Interviewer: A lone histidine stands out at this site, among hydrophobic and acidic side chains. The target is a DUF1330 domain-containing protein from Chloroflexota, possibly just one domain of it, and the binder is a nanobody.

The target sequence is: MSSLYELKYDELLAEFDRYVIEHPEFVSQVPDGALIVLVDNNDPEFSRHSLDISRRYHLHDDTPDRPVVYVDVGELAPARSRLIRPRVVSAPIQLAHV

The starting nanobody is: QVQLQESGGGLVQAGGSLRLSCAGSGRIFENSLVAWFRQAPGKEREFVSSINWSDGTTVYRDSVKGRFTIARDNAANAVYLQMNSLKPEDTAVYYCAALDLPTFTLYWGQGTQVTVSS

The predicted pose of the binder on its target:
């Protein structure tokens, strides 16, 4: 089971993706070639693990001396489901092999 | 190695057009936000336009909206910036950047010079 810190980090990655797609000018604040690491200044215990979690996601990085930039995520809005009319179905066609 | 290569810069008269290209190696654009930035001498780098590769969502700096168009070409593995109605203030080195959204790894190209003469 992934640690609660890894689960939180994954949630923050998804939220930051959405933010940057909508506010791409944010990238101009980041030095060339930087690795962005998400932190939460309201959760110091989580934030102490963020660099290690981010490094595990970048083990294949071909630029080993990248500057690291920390981004404080601030506050999250309450979560809401994005599903619209989910349905129970029979097995999909691609699961019904001959 | 992941690499971005800009091309299409040059000298053009005010009111003219240029098309910049950003070619990527491998699958760099898959799941990436791809953006153009520019930097004039003595000024800070500024955002120009972006496209989310997966869904095509685009954003433009206000000063280029209506004049510049960003587009992707999946077959060519490239992103283009069509620049119309160019002005002297558009003179800058234009950089392509790709932000890999799953890992937040940022890649930059080397830049291509655009010079707009009056």
């Amino acid at each position: 089971m992934s640690s609660l810190y890894e689960l939180k980090y994954d949630e923050l990655l998804a939220e930051f993706d959405r933010y940057v797609i909508e506010h791409p000018e944010f990238v101009s604040q980041v030095p060339d070639g930087a690795l962005i690491v998400l932190v939460d200044n309201n959760d110091p215990e989580f934030s102490r693990h963020s660099l290690d979690i981010s490094r595990r996601y970048h083990l294949h990085d071909d630029t080993p001396d990248r500057p690291v930039v920390y981004v404080d995520v601030g506050e999250l809005a309450p979560a809401r489901s994005r599903l619209i009319r989910p349905r129970v179905v029979s097995a999909p066609i691609q699961l019904a092999h001959v | 190695q992941v690499q971005l290569q800009e091309s299409g810069g040059g000298l053009v008269q005010a009111g003219g057009s240029l098309r910049l290209s950003c070619a990527g190696s491998g699958r760099i654009f898959e799941n990436s936000l791809v953006a153009w930035f520019r930097q004039a001498p003595g000024k800070e780098r500024e955002f120009v336009s972006s496209i989310n590769w997966s869904d095509g969502t685009t954003v433009y700096r206000d000063s280029v909206k209506g004049r510049f168009t960003i587009a992707r070409d999946n077959a060519a593995n490239a992103v283009y910036l069509q620049m119309n109605s160019l002005k002297p203030e558009d003179t800058a080195v234009y950089y392509c950047a790709a932000l890999d959204l799953p890992t937040f790894t940022l890649y930059w190209g080397q830049g291509t010079q655009v010079t707009v003469s009056s």

Numbering runs sequentially along each chain, not by an antibody scheme. How do the two meet?

Designer: That histidine, His58, meets the nanobody's CDR3 loop, which also reaches the target's helical Leu13, Phe16 and Asp17 and its strand residue Ile36. CDR1, CDR2 and the framework cover the target from Val20 to Ser28. Every structure and binding effect here is computed, not measured. Each variant is compared with the parent, the best design so far.

Interviewer: Take asparagine 52 to tryptophan, valine 59 to methionine and tyrosine 107 to isoleucine together. Harmful or helpful?

Designer: Harmful, the prediction says. In the parent, CDR2's Asn52 and Val59 rest on the target's Ile21 and Pro24, while CDR3's Tyr107 grazes its Arg66. The variant has no reliable pose. Larger side chains may crowd CDR2, but no single mutation can be blamed.

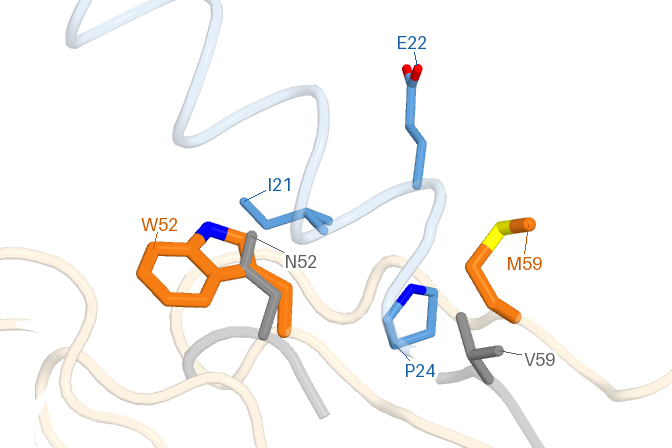
Valine 59 to methionine and asparagine 52 to tryptophan near Ile21, Glu22 and Pro24, with old side chains gray, new ones orange and target residues blue. In every panel, a dashed line is a polar contact in that particular model; the description keeps to bonds found in a majority of the models.

Interviewer: Say whether leucine 106 to isoleucine hurts or helps binding.

Designer: Neither, as modelled. This CDR3 leucine lies against the target's Val27 and Val30, and isoleucine keeps only Val30. Similar size and character probably make it an adequate substitute. The parent stays.

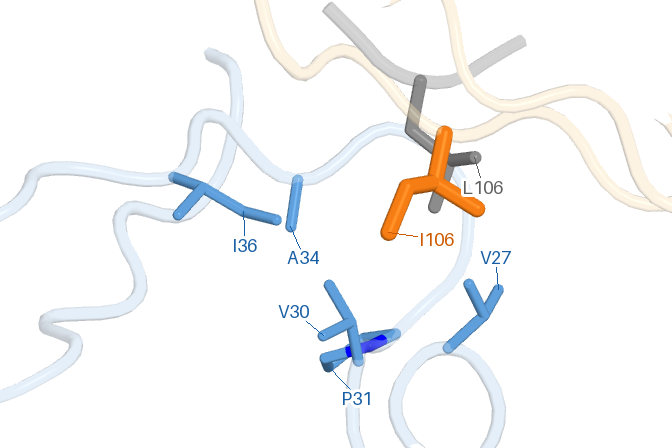
Leucine 106 to isoleucine beside the target's Val27, Val30 and Ile36.

Interviewer: Claim: combining leucine 33 to asparagine, phenylalanine 104 to glycine and threonine 105 to lysine beats the parent. Agree or disagree?

Designer: Disagree; predicted binding is far worse. In the parent, CDR1's Leu33 covers the target's Val20 and Ile21. In CDR3, Phe104 nestles among its Leu13, Phe16, Asp17, Ile36 and Leu38, and Thr105 hydrogen-bonds to His58. No dependable complex emerges for the variant. Losing so much hydrophobic surface is a plausible cause, though the three effects can't be separated.

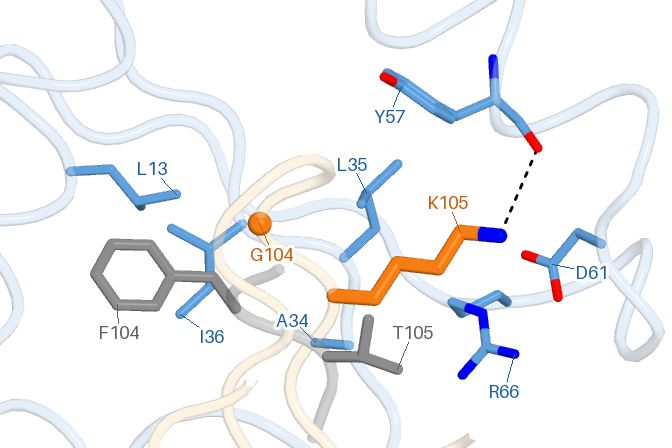
Phenylalanine 104 to glycine and threonine 105 to lysine near the target's Leu13, Leu35, Ile36 and Arg66.

Interviewer: Is tyrosine 107 to histidine harmful or helpful?

Designer: Neither, by the prediction. Tyrosine only brushes the target's Arg66, and histidine makes no lasting contact. The binder's Phe104 also slips off the target's Leu38. Those contacts seem to matter little.

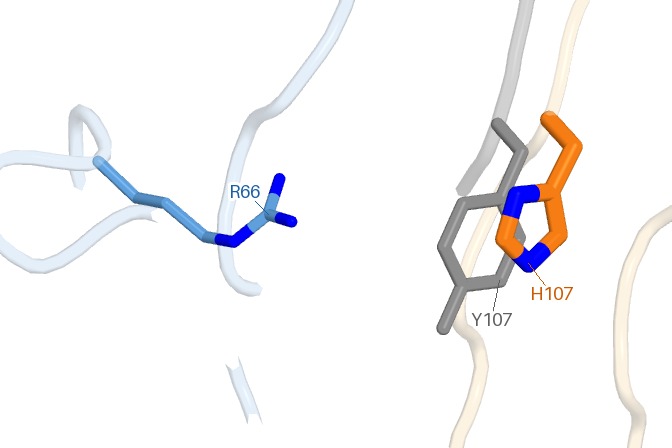
Tyrosine 107 to histidine near the target's Arg66.

Interviewer: Does serine 50 to aspartate hurt or help?

Designer: It's predicted to hurt. CDR2's Ser50 sits against the target's Pro24, and with aspartate the pose becomes uncertain. A carboxylate there would probably shed water without finding a partner, since a proline ring offers no hydrogen-bond donor.

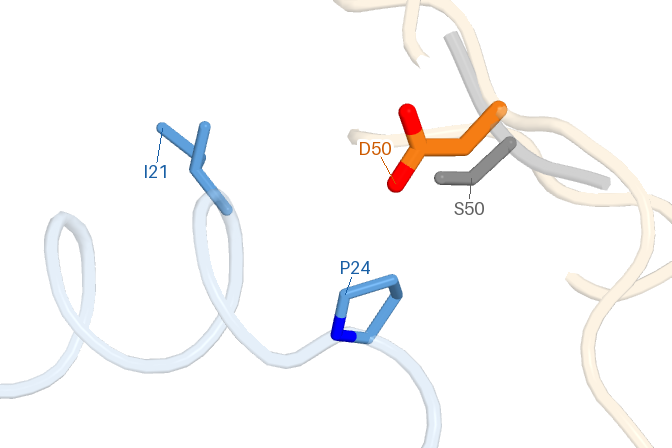
Serine 50 to aspartate near the target's Ile21 and Pro24.

Interviewer: Claim: the leucine 106 to glutamate variant is the better binder. Agree?

Designer: Disagree; it's expected to bind far worse. Leucine's contacts with the target's Val27 and Val30 give way to no convincing pose at all. I infer that a negative charge is costly so close to those valines.

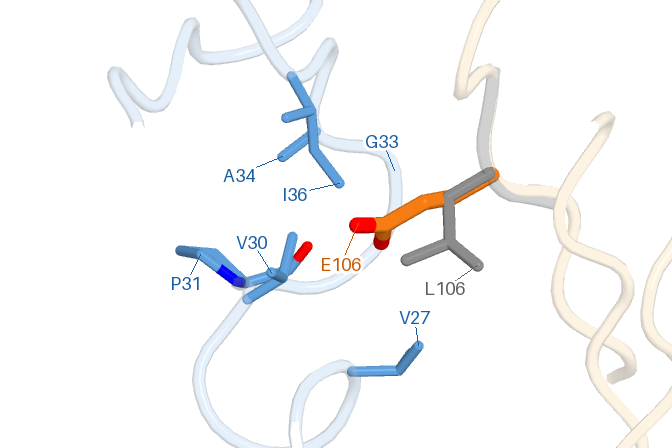
Leucine 106 to glutamate, overlaid on the parent's pose, near the target's Val27, Val30 and Ala34.

Interviewer: Is asparagine 52 to aspartate harmful or helpful?

Designer: Neither, apparently, in the model. Asparagine leans on the target's Ile21, whereas aspartate only skims it. This position may be exposed enough for a charge to stay in water. The parent is unchanged.

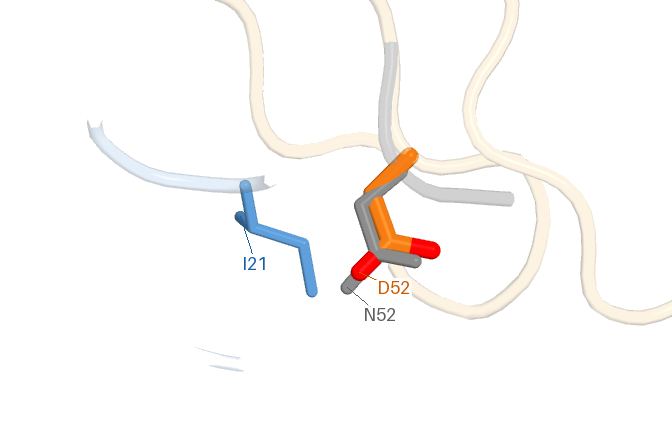
Asparagine 52 to aspartate beside the target's Ile21.

Interviewer: Say whether leucine 106 to tyrosine hurts or helps.

Designer: It hurts predicted binding badly. Leucine fits against the target's Val27 and Val30, but the tyrosine variant finds no trustworthy placement. The ring is probably too bulky for that space.

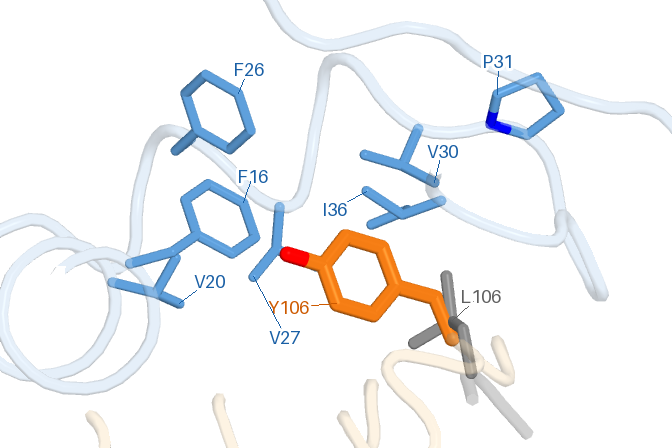
Leucine 106 to tyrosine among the target's Phe16, Phe26, Val27, Val30 and Ile36.

Interviewer: Claim: leucine 106 to aspartate improves on the parent. Agree or disagree?

Designer: Disagree; computed binding is far worse. Again, packing against the target's two valines is replaced by an unreliable pose. Aspartate is close to leucine in size, so charge looks the likelier problem, as with glutamate.

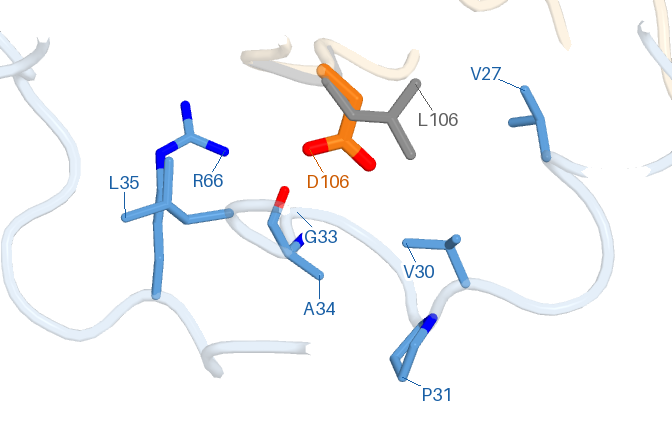
Leucine 106 to aspartate, overlaid on the parent's pose, near the target's Val27, Val30 and Gly33.

Interviewer: Is leucine 33 to isoleucine harmful or helpful?

Designer: Neither, going by the prediction. Both side chains cover the target's Val20 and Ile21, and the binder's Thr105 picks up a contact with the target's Gly33. This hydrophobic patch seems to accept either shape. Leucine stays.

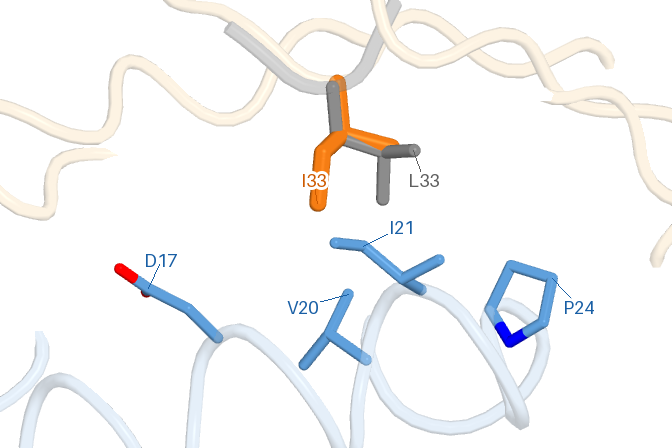
Leucine 33 to isoleucine facing the target's Val20, Ile21 and Pro24.

Interviewer: Does threonine 57 to isoleucine hurt or help?

Designer: Neither, as computed. CDR2's Thr57 rests on the target's Ile21, and isoleucine makes only a glancing contact. Its extra hydrophobic surface presumably goes unused.

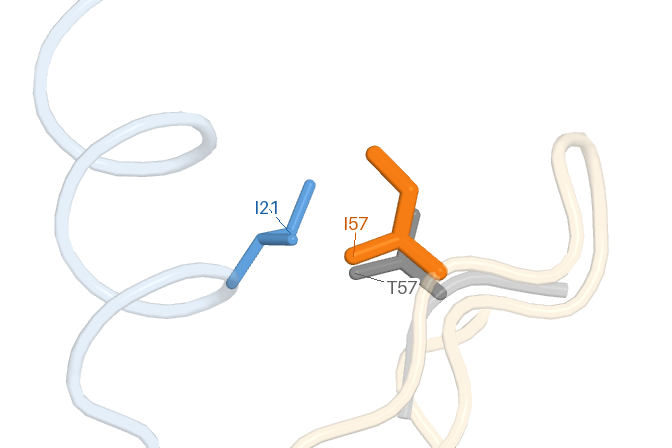
Threonine 57 to isoleucine beside the target's Ile21.

Interviewer: Claim: the leucine 106 to asparagine variant binds better than the parent. Agree or disagree?

Designer: Agree, it's predicted to bind better, and it becomes the parent. Leucine touched the target's Val27 and Val30. Asparagine keeps the Val30 contact and hydrogen-bonds to that residue's backbone, while its own main chain pairs with the target's Gly33 and Ala34. The binder's Leu99 takes up the Val27 contact.

The position seems to need something compact and uncharged, and to reward a hydrogen-bond donor. Asparagine's amide can donate to a backbone carbonyl, which aspartate's similarly shaped carboxylate cannot.

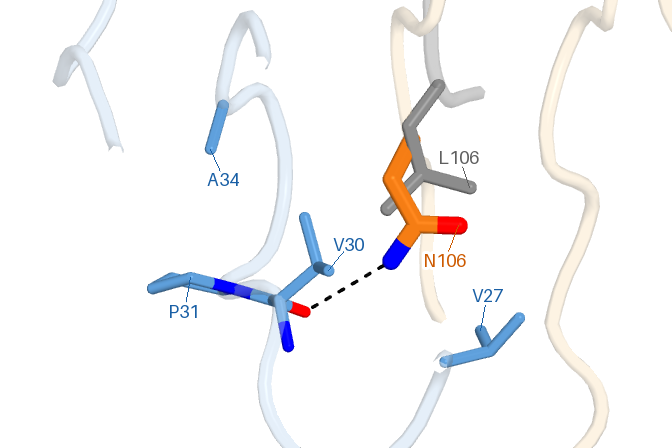
Leucine 106 to asparagine beside the target's Val27, Val30, Pro31 and Ala34.

Interviewer: Is phenylalanine 104 to tyrosine harmful or helpful?

Designer: Very helpful, the model says, so this is the new parent. The ring still lies against the target's Leu13, Phe16 and Asp17, and the main chain still hydrogen-bonds to Ile36. Packing against Ile36 and Leu38 goes, but a hydrogen bond to Asp17 appears. The gain likely comes from a hydroxyl that satisfies this acid while the ring keeps its hydrophobic neighbours.

Nearby, the binder's Leu99 shifts from the target's Val27 to Ile36, its Thr57 settles on Ile21, and its Leu101 leaves Asp17.

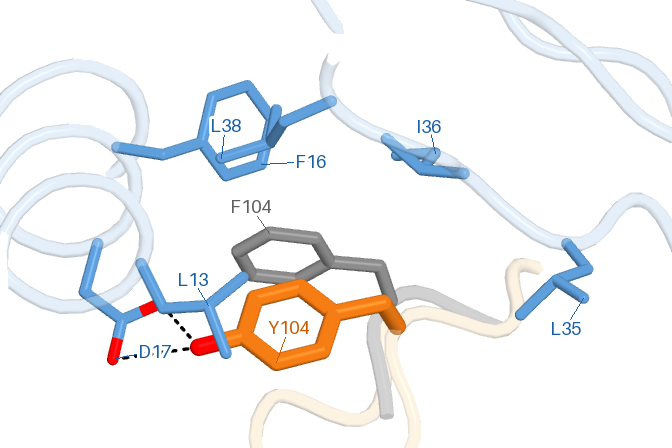
Phenylalanine 104 to tyrosine among the target's Leu13, Phe16, Asp17 and Ile36.

Interviewer: Say whether leucine 99 to tryptophan hurts or helps.

Designer: It hurts a great deal in the prediction. CDR3's Leu99 touches the target's Val20 and Ile36, and tryptophan adds Phe16, Val27 and Val30. The binder's Leu101 and Asn106 gain contacts too. However, its Tyr104 loses the target's Phe16, and its Asn52 and Thr57 lose Ile21. The large ring may act as a wedge, touching more while displacing its neighbours.

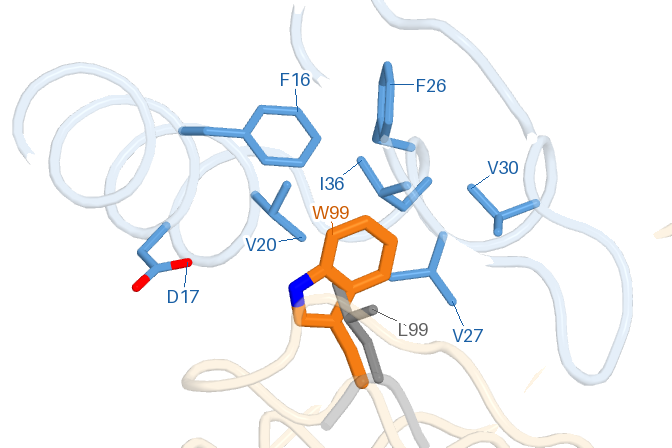
Leucine 99 to tryptophan among the target's Phe16, Val20, Val27, Val30 and Ile36.

Interviewer: Claim: aspartate 100 to asparagine makes a better binder. Agree?

Designer: Disagree; predicted binding is about equal. Neither side chain at this CDR3 position holds on to the target, though the binder's Leu101 regains the target's Asp17. The charge here seems unimportant, and aspartate stays.

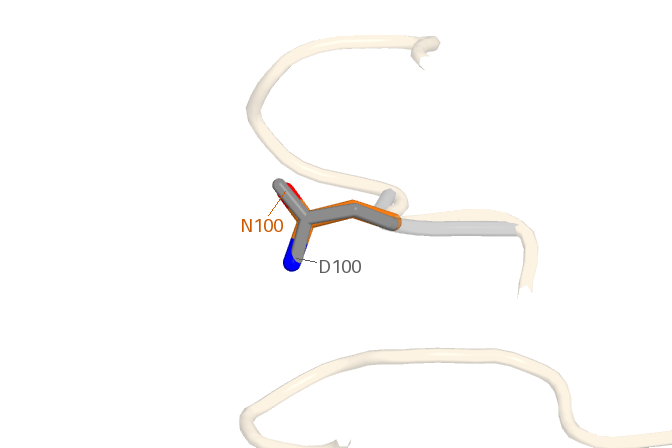
Aspartate 100 to asparagine, with no target residue close enough to be drawn.

Interviewer: Consider isoleucine 28 to valine, proline 102 to valine and threonine 105 to isoleucine together. Harmful or helpful?

Designer: Helpful, as modelled, and all three enter the parent. Position 28 in CDR1 and position 102 in CDR3 have no stable target contact before or after. Thr105 now lies against the target's Leu35 and Arg66, and isoleucine extends that to Gly33 and His58. The binder's Leu99 adds the target's Val27 and its Leu101 adds Asp17, while its Tyr107 loses a hydrogen bond to Arg66.

Broader packing at 105 could explain the gain, but the two valines might alter loop shape, so the credit stays with the group.

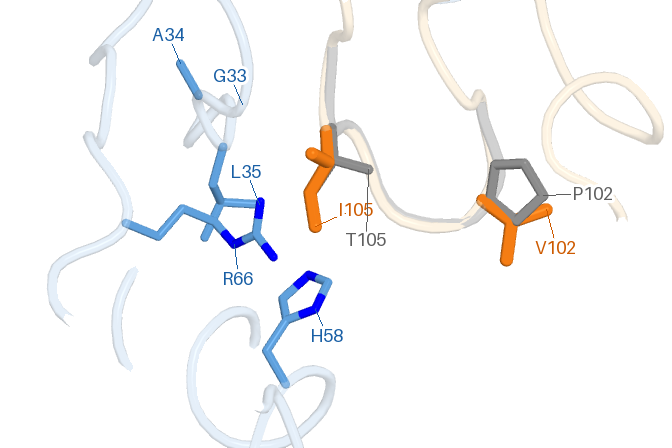
Threonine 105 to isoleucine and proline 102 to valine, with the target's Gly33, Leu35, His58 and Arg66.

Interviewer: Do leucine 33 to phenylalanine, leucine 99 to proline and tyrosine 104 to phenylalanine together hurt or help?

Designer: They're predicted to hurt severely. The binder's Phe33 keeps leucine's contacts with the target's Val20, Ile21 and Pro24. Pro99 holds Val27 but gives up Val20 and Ile36, and Phe104 lacks the hydrogen bond to Asp17. In CDR2, Ser50 comes off the target's Pro24, and Asn52 and Thr57 off Ile21. Undoing the tyrosine probably contributes, given its earlier effect alone, but each mutation's share is unknown.

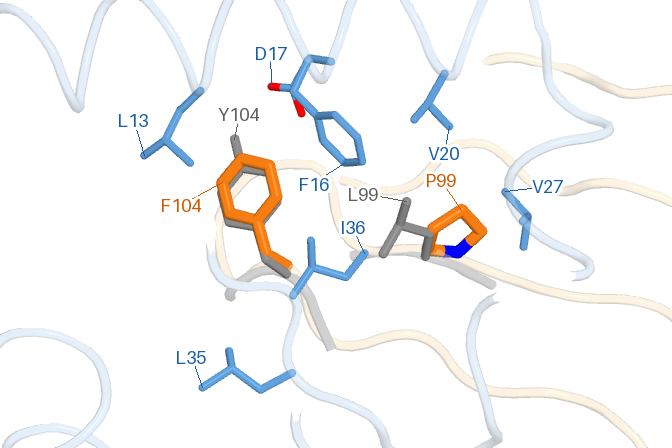
Tyrosine 104 to phenylalanine and leucine 99 to proline near the target's Phe16, Asp17, Val20, Val27 and Ile36.

Interviewer: Claim: the isoleucine 105 to leucine variant outdoes the parent. Agree or disagree?

Designer: Disagree; the two are computed to be about equal. Leucine keeps the target's Leu35, His58 and Arg66 and loses only Gly33. Either hydrophobic shape appears to serve, and isoleucine stays.

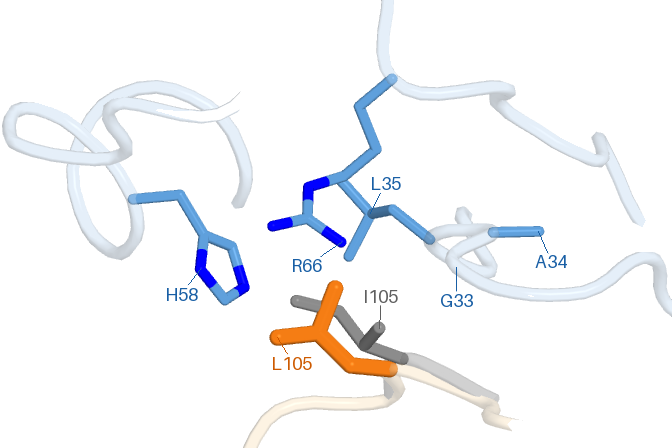
Isoleucine 105 to leucine beside the target's Gly33, Leu35, His58 and Arg66.

Interviewer: Which design comes out best overall?

Designer: The one carrying Val28, Val102, Tyr104, Ile105 and Asn106. It has a confidently modelled interface and is predicted to bind far better than the start.

Its sequence is: QVQLQESGGGLVQAGGSLRLSCAGSGRVFENSLVAWFRQAPGKEREFVSSINWSDGTTVYRDSVKGRFTIARDNAANAVYLQMNSLKPEDTAVYYCAALDLVTYINYWGQGTQVTVSS

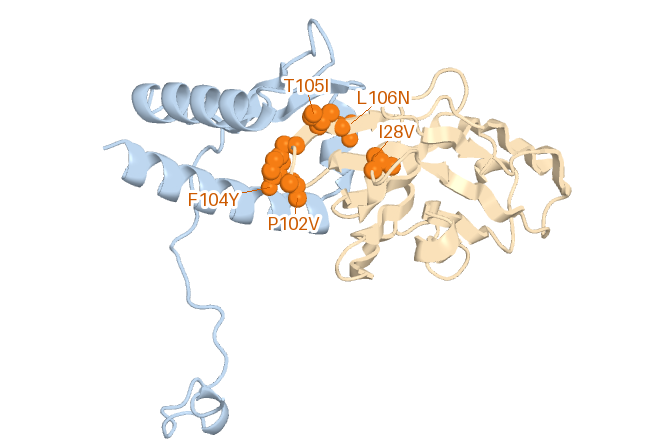
The whole final complex, with the target pale blue, the binder pale orange and side chains that differ from the start as orange spheres.

Interviewer: So what does this target want from a binder?

Designer: The predictions favor a CDR3 that combines snug packing with well-placed hydrogen bonds. At binder position 104 they favor tyrosine, with its ring against the target's Leu13 and Phe16, a hydrogen bond to Asp17 and its backbone paired with Ile36. At 106 they favor a small neutral amide that reaches the backbone of the target's Val30. Isoleucine or leucine suits 105, between the target's Leu35, His58 and Arg66.

Around that core, medium-sized aliphatic side chains at 33, 99 and 101 cover the target's Val20, Ile21 and Val27. The framework's Phe37, Phe47 and Trp108 extend the contact from the target's Pro24 to Asp32, though no variant probes them. Binder positions 52, 57, 100 and 107 tolerate the modest single mutations tried.

The predictions disfavor negative charge at 50 or 106 and large rings at 99 or 106. A side chain that touches more of this target can still make a worse predicted binder, probably by pushing its neighbours out of place.